The target is a predicted transcriptional regulator from Paenibacillus, or possibly one domain of it.

Target sequence: MGMTVIKTMGELIQDTRRALDITLTQLSEMSGIPKGTISKIEKGDVKRPEFETIRPLAMVLKIPLETLIDYYIETGLLINQQNTI

Starting antibody Fv, numbered sequentially along each chain: VH: QVQLVQSGAEVKKPGASVKVSCKASGYDIRFLPMHWVRQAPGQGLEWMGYIHSIFRDIKYNEKFKGKATMTSDTSASTAYMELSSLRSDDTAVYYCARNPRPRRQNLAYWGQGTTVTVSS VL: DIVMTQSPSTLSASVGDRVTITCKASQSISNYLAWYQQKPGKAPKLLISDASKLQSGVPSRFSGSGSGTEFTLTISSLQPDDFATYFCQQALEPPLTFGQGTKLEIK

Backbone model:
Amino acid sequence: MGMTVIKTMGELIQDTRRALDITLTQLSEMSGIPKGTISKIEKGDVKRPEFETIRPLAMVLKIPLETLIDYYIETGLLINQQNTI
Amino acid sequence: QVQLVQSGAEVKKPGASVKVSCKASGYDIRFLPMHWVRQAPGQGLEWMGYIHSIFRDIKYNEKFKGKATMTSDTSASTAYMELSSLRSDDTAVYYCARNPRPRRQNLAYWGQGTTVTVSS
Amino acid sequence: DIVMTQSPSTLSASVGDRVTITCKASQSISNYLAWYQQKPGKAPKLLISDASKLQSGVPSRFSGSGSGTEFTLTISSLQPDDFATYFCQQALEPPLTFGQGTKLEIK
Repeated sequence: MGMTVIKTMGELIQDTRRALDITLTQLSEMSGIPKGTISKIEKGDVKRPEFETIRPLAMVLKIPLETLIDYYIETGLLINQQNTI
Repeated sequence: QVQLVQSGAEVKKPGASVKVSCKASGYDIRFLPMHWVRQAPGQGLEWMGYIHSIFRDIKYNEKFKGKATMTSDTSASTAYMELSSLRSDDTAVYYCARNPRPRRQNLAYWGQGTTVTVSS
Repeated sequence: DIVMTQSPSTLSASVGDRVTITCKASQSISNYLAWYQQKPGKAPKLLISDASKLQSGVPSRFSGSGSGTEFTLTISSLQPDDFATYFCQQALEPPLTFGQGTKLEIK
């Protein structure tokens, strides 16, 4: 029974955005990343988002780079495990 | 670089409460869980729970539900743990501790500990 | 809750000895196992994560091995500074749990 097994990078971005009271539209304008792309990343619908797409989002949201990298690497590891099996 | 500095020792009577603070420096406490661990005199280590501020995620060890309340003030870079209705068996050293990375649960950084003594 | 059991509870050894401390989990924890050193009056210090990953600044005489339910901490050549109590901890899932500790006494 693991209700909070692992928080994803998408959840980090979404929860940080919401904590700052920033809309998807505002984040899109501030980061230069299309609103639809941000939404898919937050939901986890983009399986392997490019780091150069994620980095501007984190910069706007003031997520420390070290934290972002930790979540990015862990998300990639989870996807690789699913694909290998 | 990462430091966790805890509030000083407390001596309390049964029935009182105490609030232990843990001031973090060298990182943003919003993005990493802060754990609390207790050690009774001459005993081992017991995990009490964590608070992960950005996700508003607080998890308590069932043993300490109703006894401990964990909060944070992220603008002050400080985590708190309050113990209520103190009893003599709450006498212990209380540590705050942090993960090395957000998604690992081993504890790489520790505060110096806060001794809470409960005596009649 | 995952119960962590250490053996021995107390270990006496001489400087230069190779010592081994064992930790057993009540169920598989994969490699989610940490080792800590604690000296009297001080906070625990993380030595090893992920069963075998030595932490920065920890002397290379410390090593860890194992996976699943059985794990070992080894000190290849005991030094006077290694007098302490050692704890294992499962890092797989809350509630995080520790072994009862092993007190290493140097003779």

Every structure and outcome here is computed, not measured.

Is the heavy-chain Arg101His variant a weaker or stronger partner for the target?

Prediction: Weaker, it appears. Arg101, in CDR-H3, lies against target Asp70 and forms a salt bridge with Glu74. Histidine is shorter and mostly uncharged, so it probably suits this acidic patch less well, though the variant has no reliable pose. The starting design remains the incumbent, the best so far.

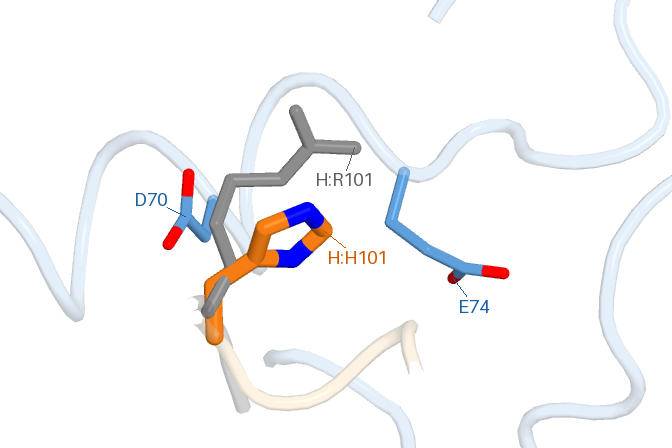
Heavy-chain Arg101His near target Asp70 and Glu74, with the old side chain gray, the new one orange and target residues blue. Only one of the repeated predictions is pictured each time, with dashes for its possible hydrogen bonds; some don't hold up in repeat predictions, and the text doesn't count them.

Does heavy-chain Leu32Tyr/Arg104Lys strengthen the binder's hold on the target?

Prediction: Yes, modelled binding strengthens. In CDR-H1, Leu32 makes no lasting contact, whereas tyrosine hydrogen-bonds to target Asp70. In CDR-H3, lysine gives up Arg104's salt bridge to target Glu74. The new bond may outweigh that loss, but neither substitution is tested alone. Both are carried forward.

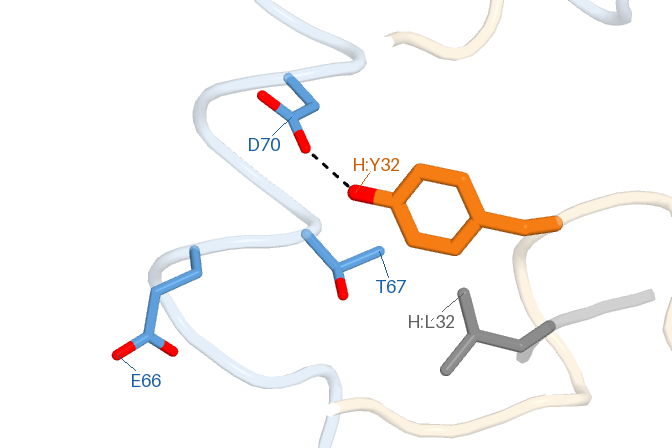
Heavy-chain Leu32Tyr beside target Glu66, Thr67 and Asp70.

Does the heavy-chain His52Leu/Phe55Glu design show enhanced affinity over the incumbent?

Prediction: No, expected affinity is greatly diminished. In the incumbent's CDR-H2, His52 hydrogen-bonds to target Tyr71, while Phe55 rests against Lys7, Glu11, Leu12, Asp15 and Tyr71. The variant cannot be placed with confidence. Leucine cannot make that bond, and glutamate would bring negative charge near two acids, so either could be responsible.

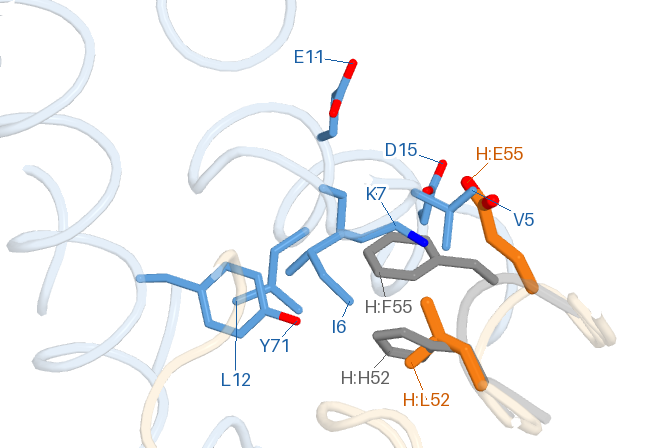
Heavy-chain His52Leu/Phe55Glu with target residues including Lys7, Glu11, Leu12, Asp15 and Tyr71.

Suppose heavy-chain Arg103Gly were introduced. What would happen to binding?

Prediction: It would likely improve. Arg103 in CDR-H3 meets target Glu74 through packing and a salt bridge, while glycine only grazes Val5 and Ile6. These contacts do not explain the gain, though a smaller, more flexible residue may let the loop settle better. This design becomes the incumbent.

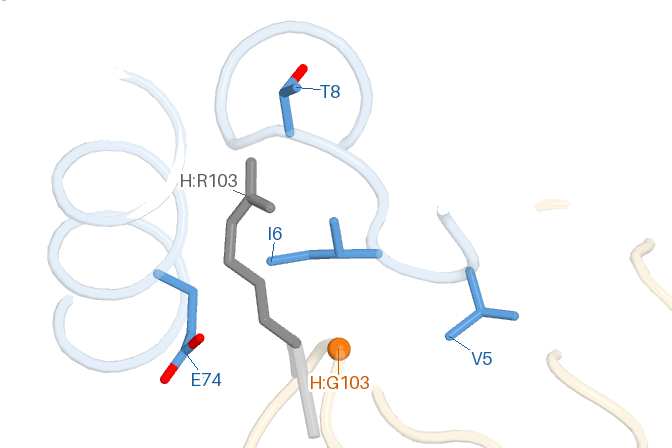
Heavy-chain Arg103Gly near target Val5, Ile6, Thr8 and Glu74.

Is the light-chain Glu93Ser design a weaker or stronger partner?

Prediction: Apparently neither. Glu93 in CDR-L3 only brushes target Met1 and Met3, and serine makes no persistent contact. There seems to be little to lose here, and the incumbent stays.

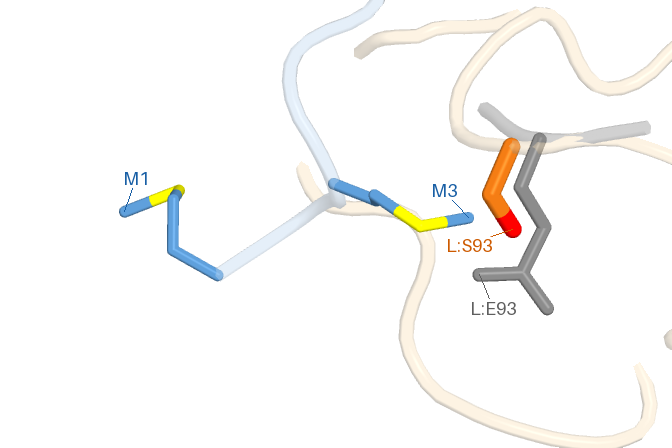
Light-chain Glu93Ser beside target Met1 and Met3.

Does heavy-chain Phe31Ile tighten the binder's grip?

Prediction: No, computed binding gets much weaker. Phe31 in CDR-H1 nestles among target Leu12, Thr16, Ile63, Pro64 and Thr67, and its backbone hydrogen-bonds to Tyr71. Isoleucine yields no trustworthy pose and is dropped. Hydrophobicity alone seems insufficient, and this largely nonpolar site may need the shape of a phenyl ring.

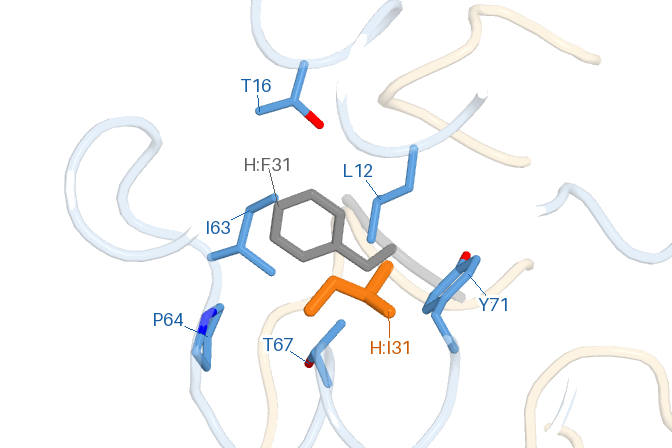
Heavy-chain Phe31Ile, laid onto the earlier design's pose, among target Leu12, Thr16, Ile63, Pro64, Thr67 and Tyr71.

Does heavy-chain Ile54Phe/Gly103Ser give higher affinity than the incumbent?

Prediction: No, predicted affinity is far lower. Ile54 in CDR-H2 sits against target Thr16, and the binder's Gly103 skims target Val5 and Ile6. Both substitutions add bulk, which might crowd the interface, but with the variant's placement uncertain, neither can be singled out.

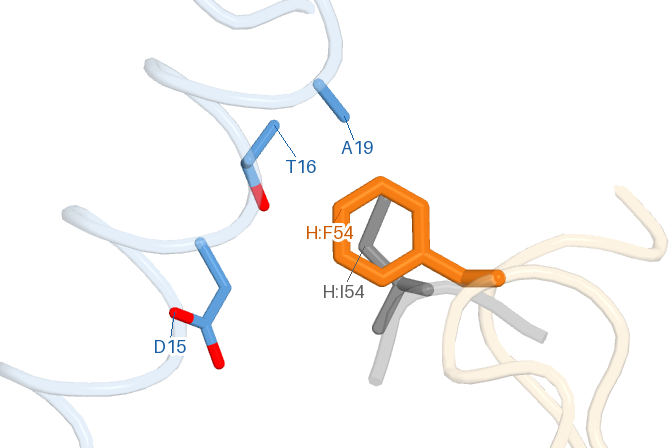
Heavy-chain Ile54Phe near target Asp15, Thr16 and Ala19.

Suppose the binder carried heavy-chain Gln105Val. How would binding respond?

Prediction: Probably with little change at all. Gln105 in CDR-H3 leans on target Val5, which the shorter valine scarcely reaches. Heavy-chain Arg101 gains packing against target Glu74, perhaps compensating. The incumbent is unchanged.

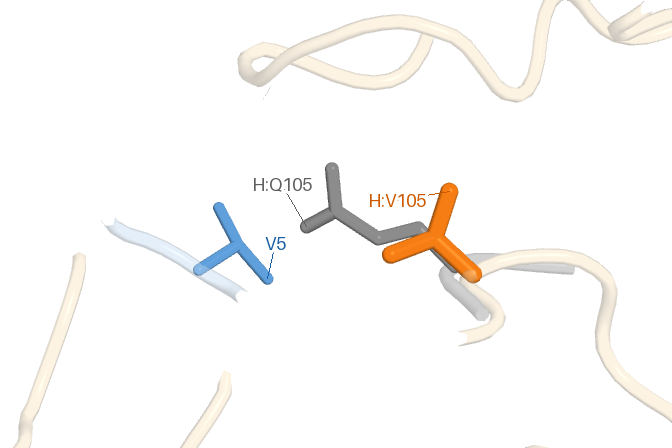
Heavy-chain Gln105Val beside target Val5.

Does heavy-chain Ile54Gly make a weaker or stronger partner?

Prediction: Much weaker, it appears. Glycine removes the side chain that meets target Thr16, and no dependable pose emerges. Lost packing or a looser CDR-H2 could explain this. Ile54 stays, and evidently matters more than its modest contact suggests.

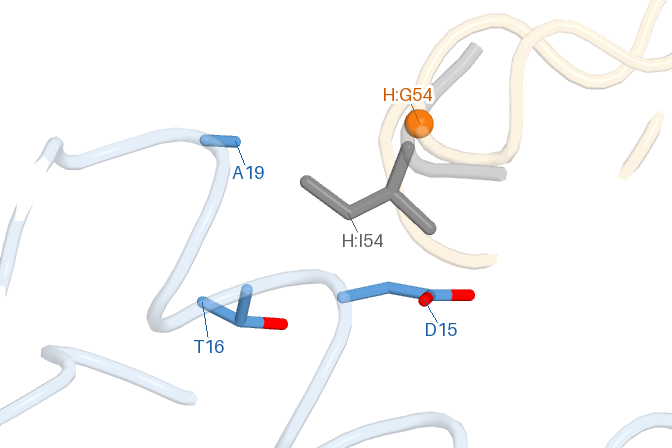
Heavy-chain Ile54Gly near target Asp15, Thr16 and Ala19.

Does heavy-chain Phe31Tyr/light-chain Leu92Asp strengthen the hold on the target?

Prediction: No, modelled binding weakens sharply. Tyrosine adds a hydroxyl to the ring lodged by target Leu12, Ile63 and Pro64, while aspartate puts a charge where CDR-L3's Leu92 just reaches target Gly2. Burying the hydroxyl may be costly, but the pose is unresolved and the aspartate could contribute. Neither is kept.

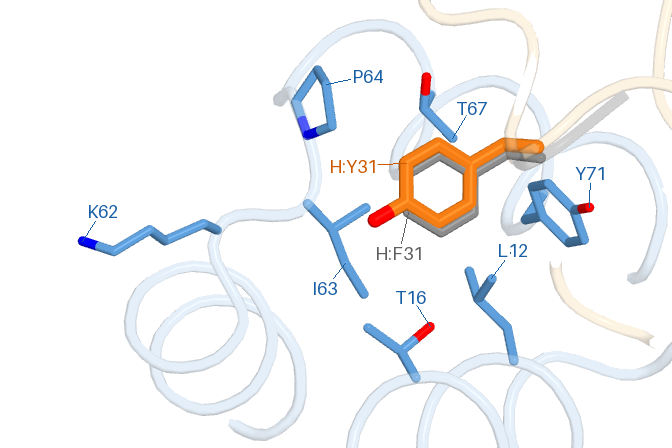
Heavy-chain Phe31Tyr among target residues including Leu12, Thr16, Ile63, Pro64 and Tyr71.

Does the heavy-chain Phe55Trp/light-chain Leu92Lys design show enhanced affinity over the incumbent?

Prediction: No, computed affinity is much diminished. Tryptophan keeps Phe55's contacts with target Lys7, Leu12 and Asp15 but loses Glu11 and Tyr71, while light-chain position 92 trades a faint contact with target Gly2 for one with Thr4. The binder shifts, and heavy-chain Phe31 and His52 lose their hydrogen bonds to target Tyr71. New contacts from heavy-chain Arg30, Arg101 and Pro102 apparently cannot compensate. The larger ring may force the shift, though its effect is not isolated.

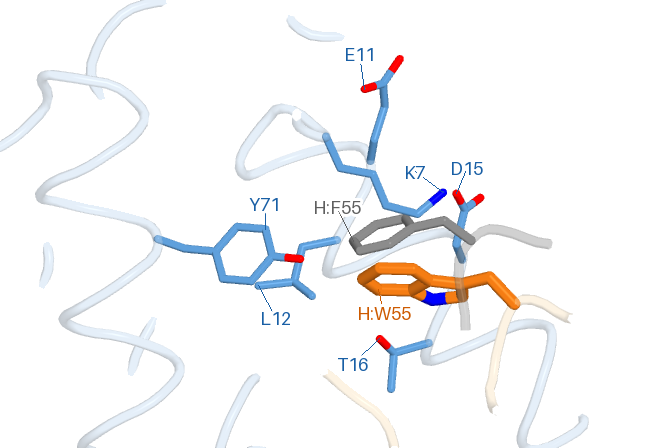
Heavy-chain Phe55Trp with target Lys7, Glu11, Leu12, Asp15, Thr16 and Tyr71.

Suppose heavy-chain Ser53Pro/Gln105Leu were introduced. What would binding do?

Prediction: It would likely improve. Neither residue at position 53 holds a target contact, though proline may stiffen CDR-H2. Leucine keeps glutamine's packing against target Val5 and offers it a nonpolar partner, while heavy-chain Arg101 gains packing against target Glu74. The credit cannot be divided, and both substitutions join the incumbent.

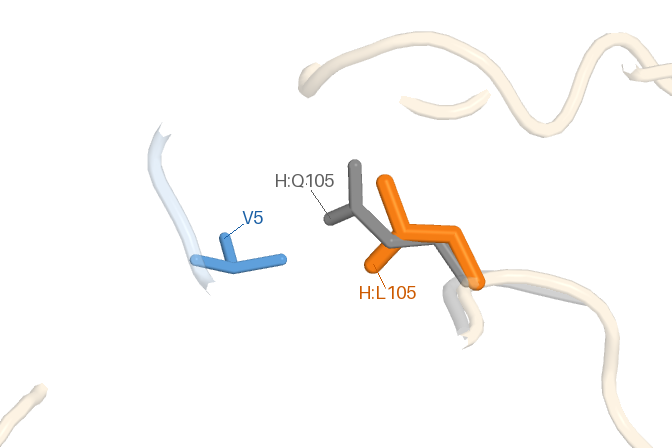
Heavy-chain Gln105Leu beside target Val5.

Is the heavy-chain Tyr32Phe design a weaker or stronger partner?

Prediction: Far weaker, it appears. Tyr32 hydrogen-bonds to target Thr67 and Asp70 and packs against Thr67. Phenylalanine retains only a glancing contact with Thr67, and heavy-chain Arg101 loses its packing against target Asp70 and Glu74. The hydroxyl is the only chemical difference, so it probably anchors this region. Tyrosine stays.

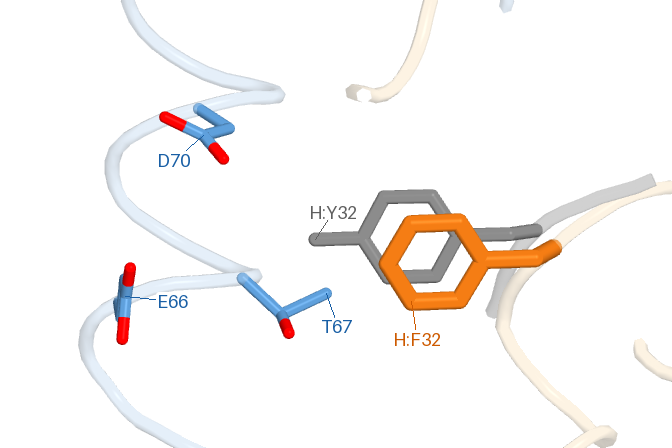
Heavy-chain Tyr32Phe beside target Glu66, Thr67 and Asp70.

Does heavy-chain Asn99Ser strengthen the binder's hold?

Prediction: Yes, predicted binding strengthens. Neither side chain at this CDR-H3 position steadily contacts the target, so the effect is presumably indirect. Heavy-chain Tyr32 gains packing against target Asp70, and heavy-chain Arg101 moves its packing from target Glu74 to Ile73 while keeping the salt bridge. Ser99 is carried forward.

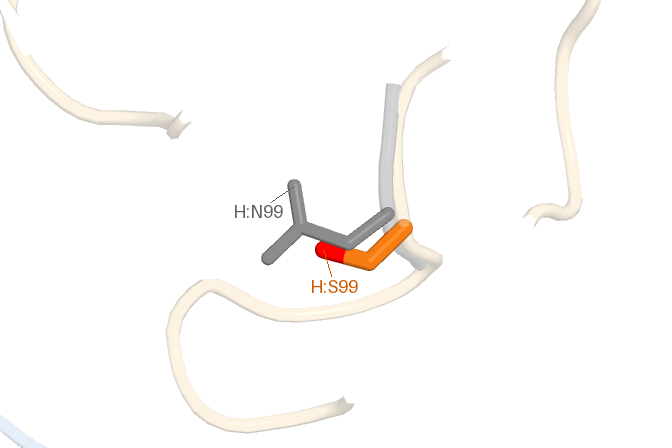
Heavy-chain Asn99Ser, with no target residue near enough to draw.

Does heavy-chain Gly103Arg enhance affinity over the incumbent?

Prediction: No, expected affinity is diminished. Glycine makes only faint contacts, whereas arginine packs against target Asp70, Tyr71 and Glu74 and forms backbone-mediated hydrogen bonds with Lys7 and Asp70. Its CDR-H3 neighbours gain contacts too. However, heavy-chain Phe31 loses its bond to target Tyr71, and heavy-chain Tyr32 loses its hold on target Thr67. CDR-H3 seems to gain at the expense of more valuable CDR-H1 contacts, and glycine stays.

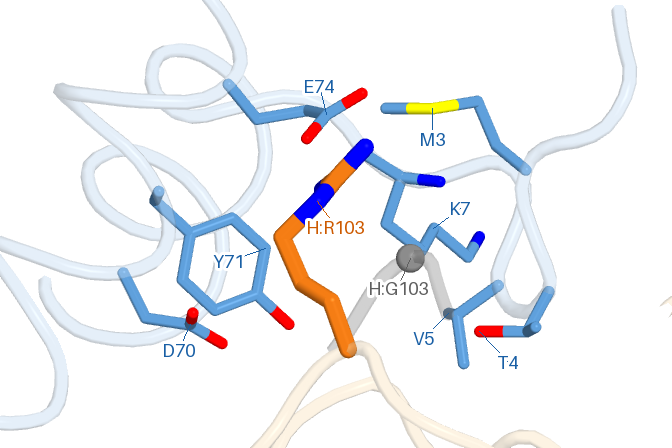
Heavy-chain Gly103Arg with target residues including Lys7, Asp70, Tyr71 and Glu74.

Suppose light-chain Leu92Gly were introduced. What would happen to binding?

Prediction: Probably very little. Leu92 now rests on target Met1, and glycine merely brushes Met1 and Gly2. Packing at the tip of the target's chain seems to count for little. The incumbent stands.

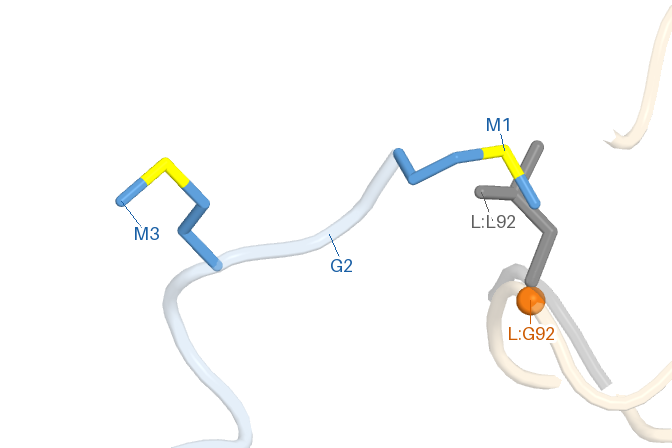
Light-chain Leu92Gly beside target Met1, Gly2 and Met3.

Is the heavy-chain Arg30Ser/Phe55Asn design a weaker or stronger partner?

Prediction: Much weaker, it appears. In CDR-H1, serine drops Arg30's faint contacts with target Thr16, Leu20 and Lys62. Asparagine hydrogen-bonds to target Lys7 and Asp15 but gives up most of Phe55's packing. Elsewhere, the binder gains packing at target Ile6 and Lys7 and loses some at Val5 and Thr16. Polar bonds may be a poor exchange for the ring's broad surface, though the serine could also matter. Neither is kept.

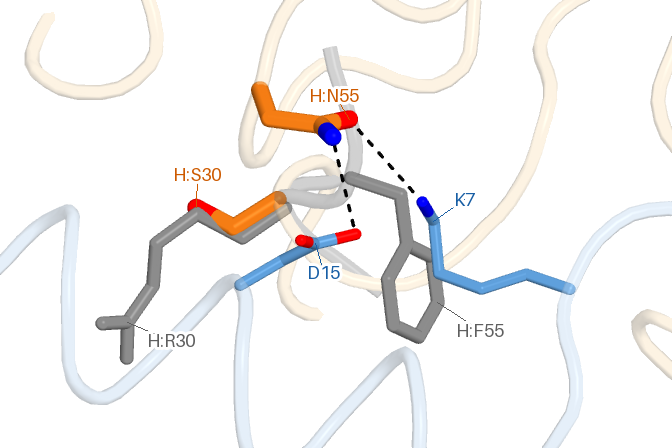
Heavy-chain Arg30Ser/Phe55Asn near target Lys7 and Asp15, with the old binder laid onto the new pose.

Does heavy-chain Phe31Asn/Phe55His tighten the grip on the target?

Prediction: No, modelled binding becomes far weaker. Both phenylalanines pack against target Leu12 and its surroundings, and their smaller, more polar replacements give no convincing pose. Lost hydrophobic contact is a plausible cause, and the incumbent stays.

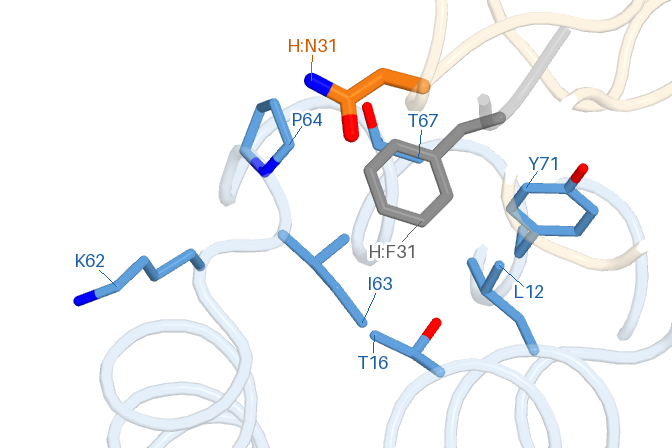
Heavy-chain Phe31Asn among target residues including Leu12, Thr16, Ile63, Pro64 and Tyr71.

The best design overall carries heavy-chain Leu32Tyr/Ser53Pro/Asn99Ser/Arg103Gly/Arg104Lys/Gln105Leu and an unchanged light chain. It is predicted to bind far better than the start, through a confidently modelled interface.

Its sequence: VH: QVQLVQSGAEVKKPGASVKVSCKASGYDIRFYPMHWVRQAPGQGLEWMGYIHPIFRDIKYNEKFKGKATMTSDTSASTAYMELSSLRSDDTAVYYCARSPRPGKLNLAYWGQGTTVTVSS VL: DIVMTQSPSTLSASVGDRVTITCKASQSISNYLAWYQQKPGKAPKLLISDASKLQSGVPSRFSGSGSGTEFTLTISSLQPDDFATYFCQQALEPPLTFGQGTKLEIK

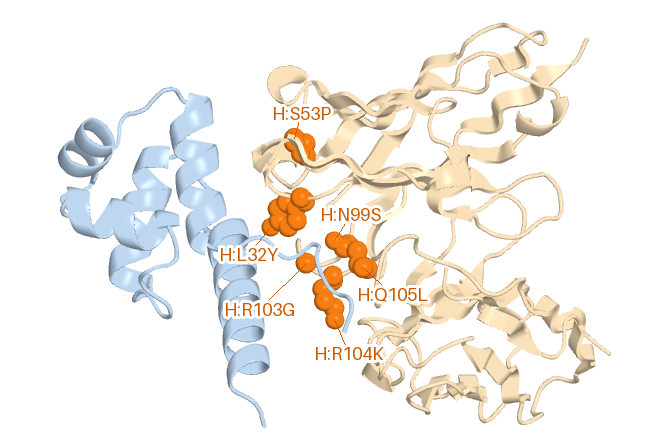
The final complex, with the target pale blue, the binder pale orange and side chains that differ from the start as orange spheres.

What, then, does this target want from a binder? The predictions favor phenylalanine at heavy-chain positions 31 and 55, around target Leu12, with heavy-chain Ile54 against target Thr16. They favor heavy-chain polar groups matched to the nearby helix: the Tyr32 hydroxyl for target Thr67 and Asp70, His52 for target Tyr71, and the long, positive Arg101 for target Asp70 and Glu74, with Pro102 packing alongside. Heavy-chain Tyr50 and Leu105 and light-chain Pro94 supply nonpolar surface for target Val5. Within CDR-H3, small residues are favored at 99 and 103, whereas light-chain positions 92 and 93 tolerate trimming without benefit.

The predictions disfavor removing the heavy-chain Tyr32 hydroxyl, swapping Arg101 for histidine, or placing arginine at 103, despite its extra contacts. Above all, they favor leaving heavy-chain Phe31, Ile54 and Phe55 intact: every design that alters one fares far worse, although Phe55 is only ever changed alongside another residue.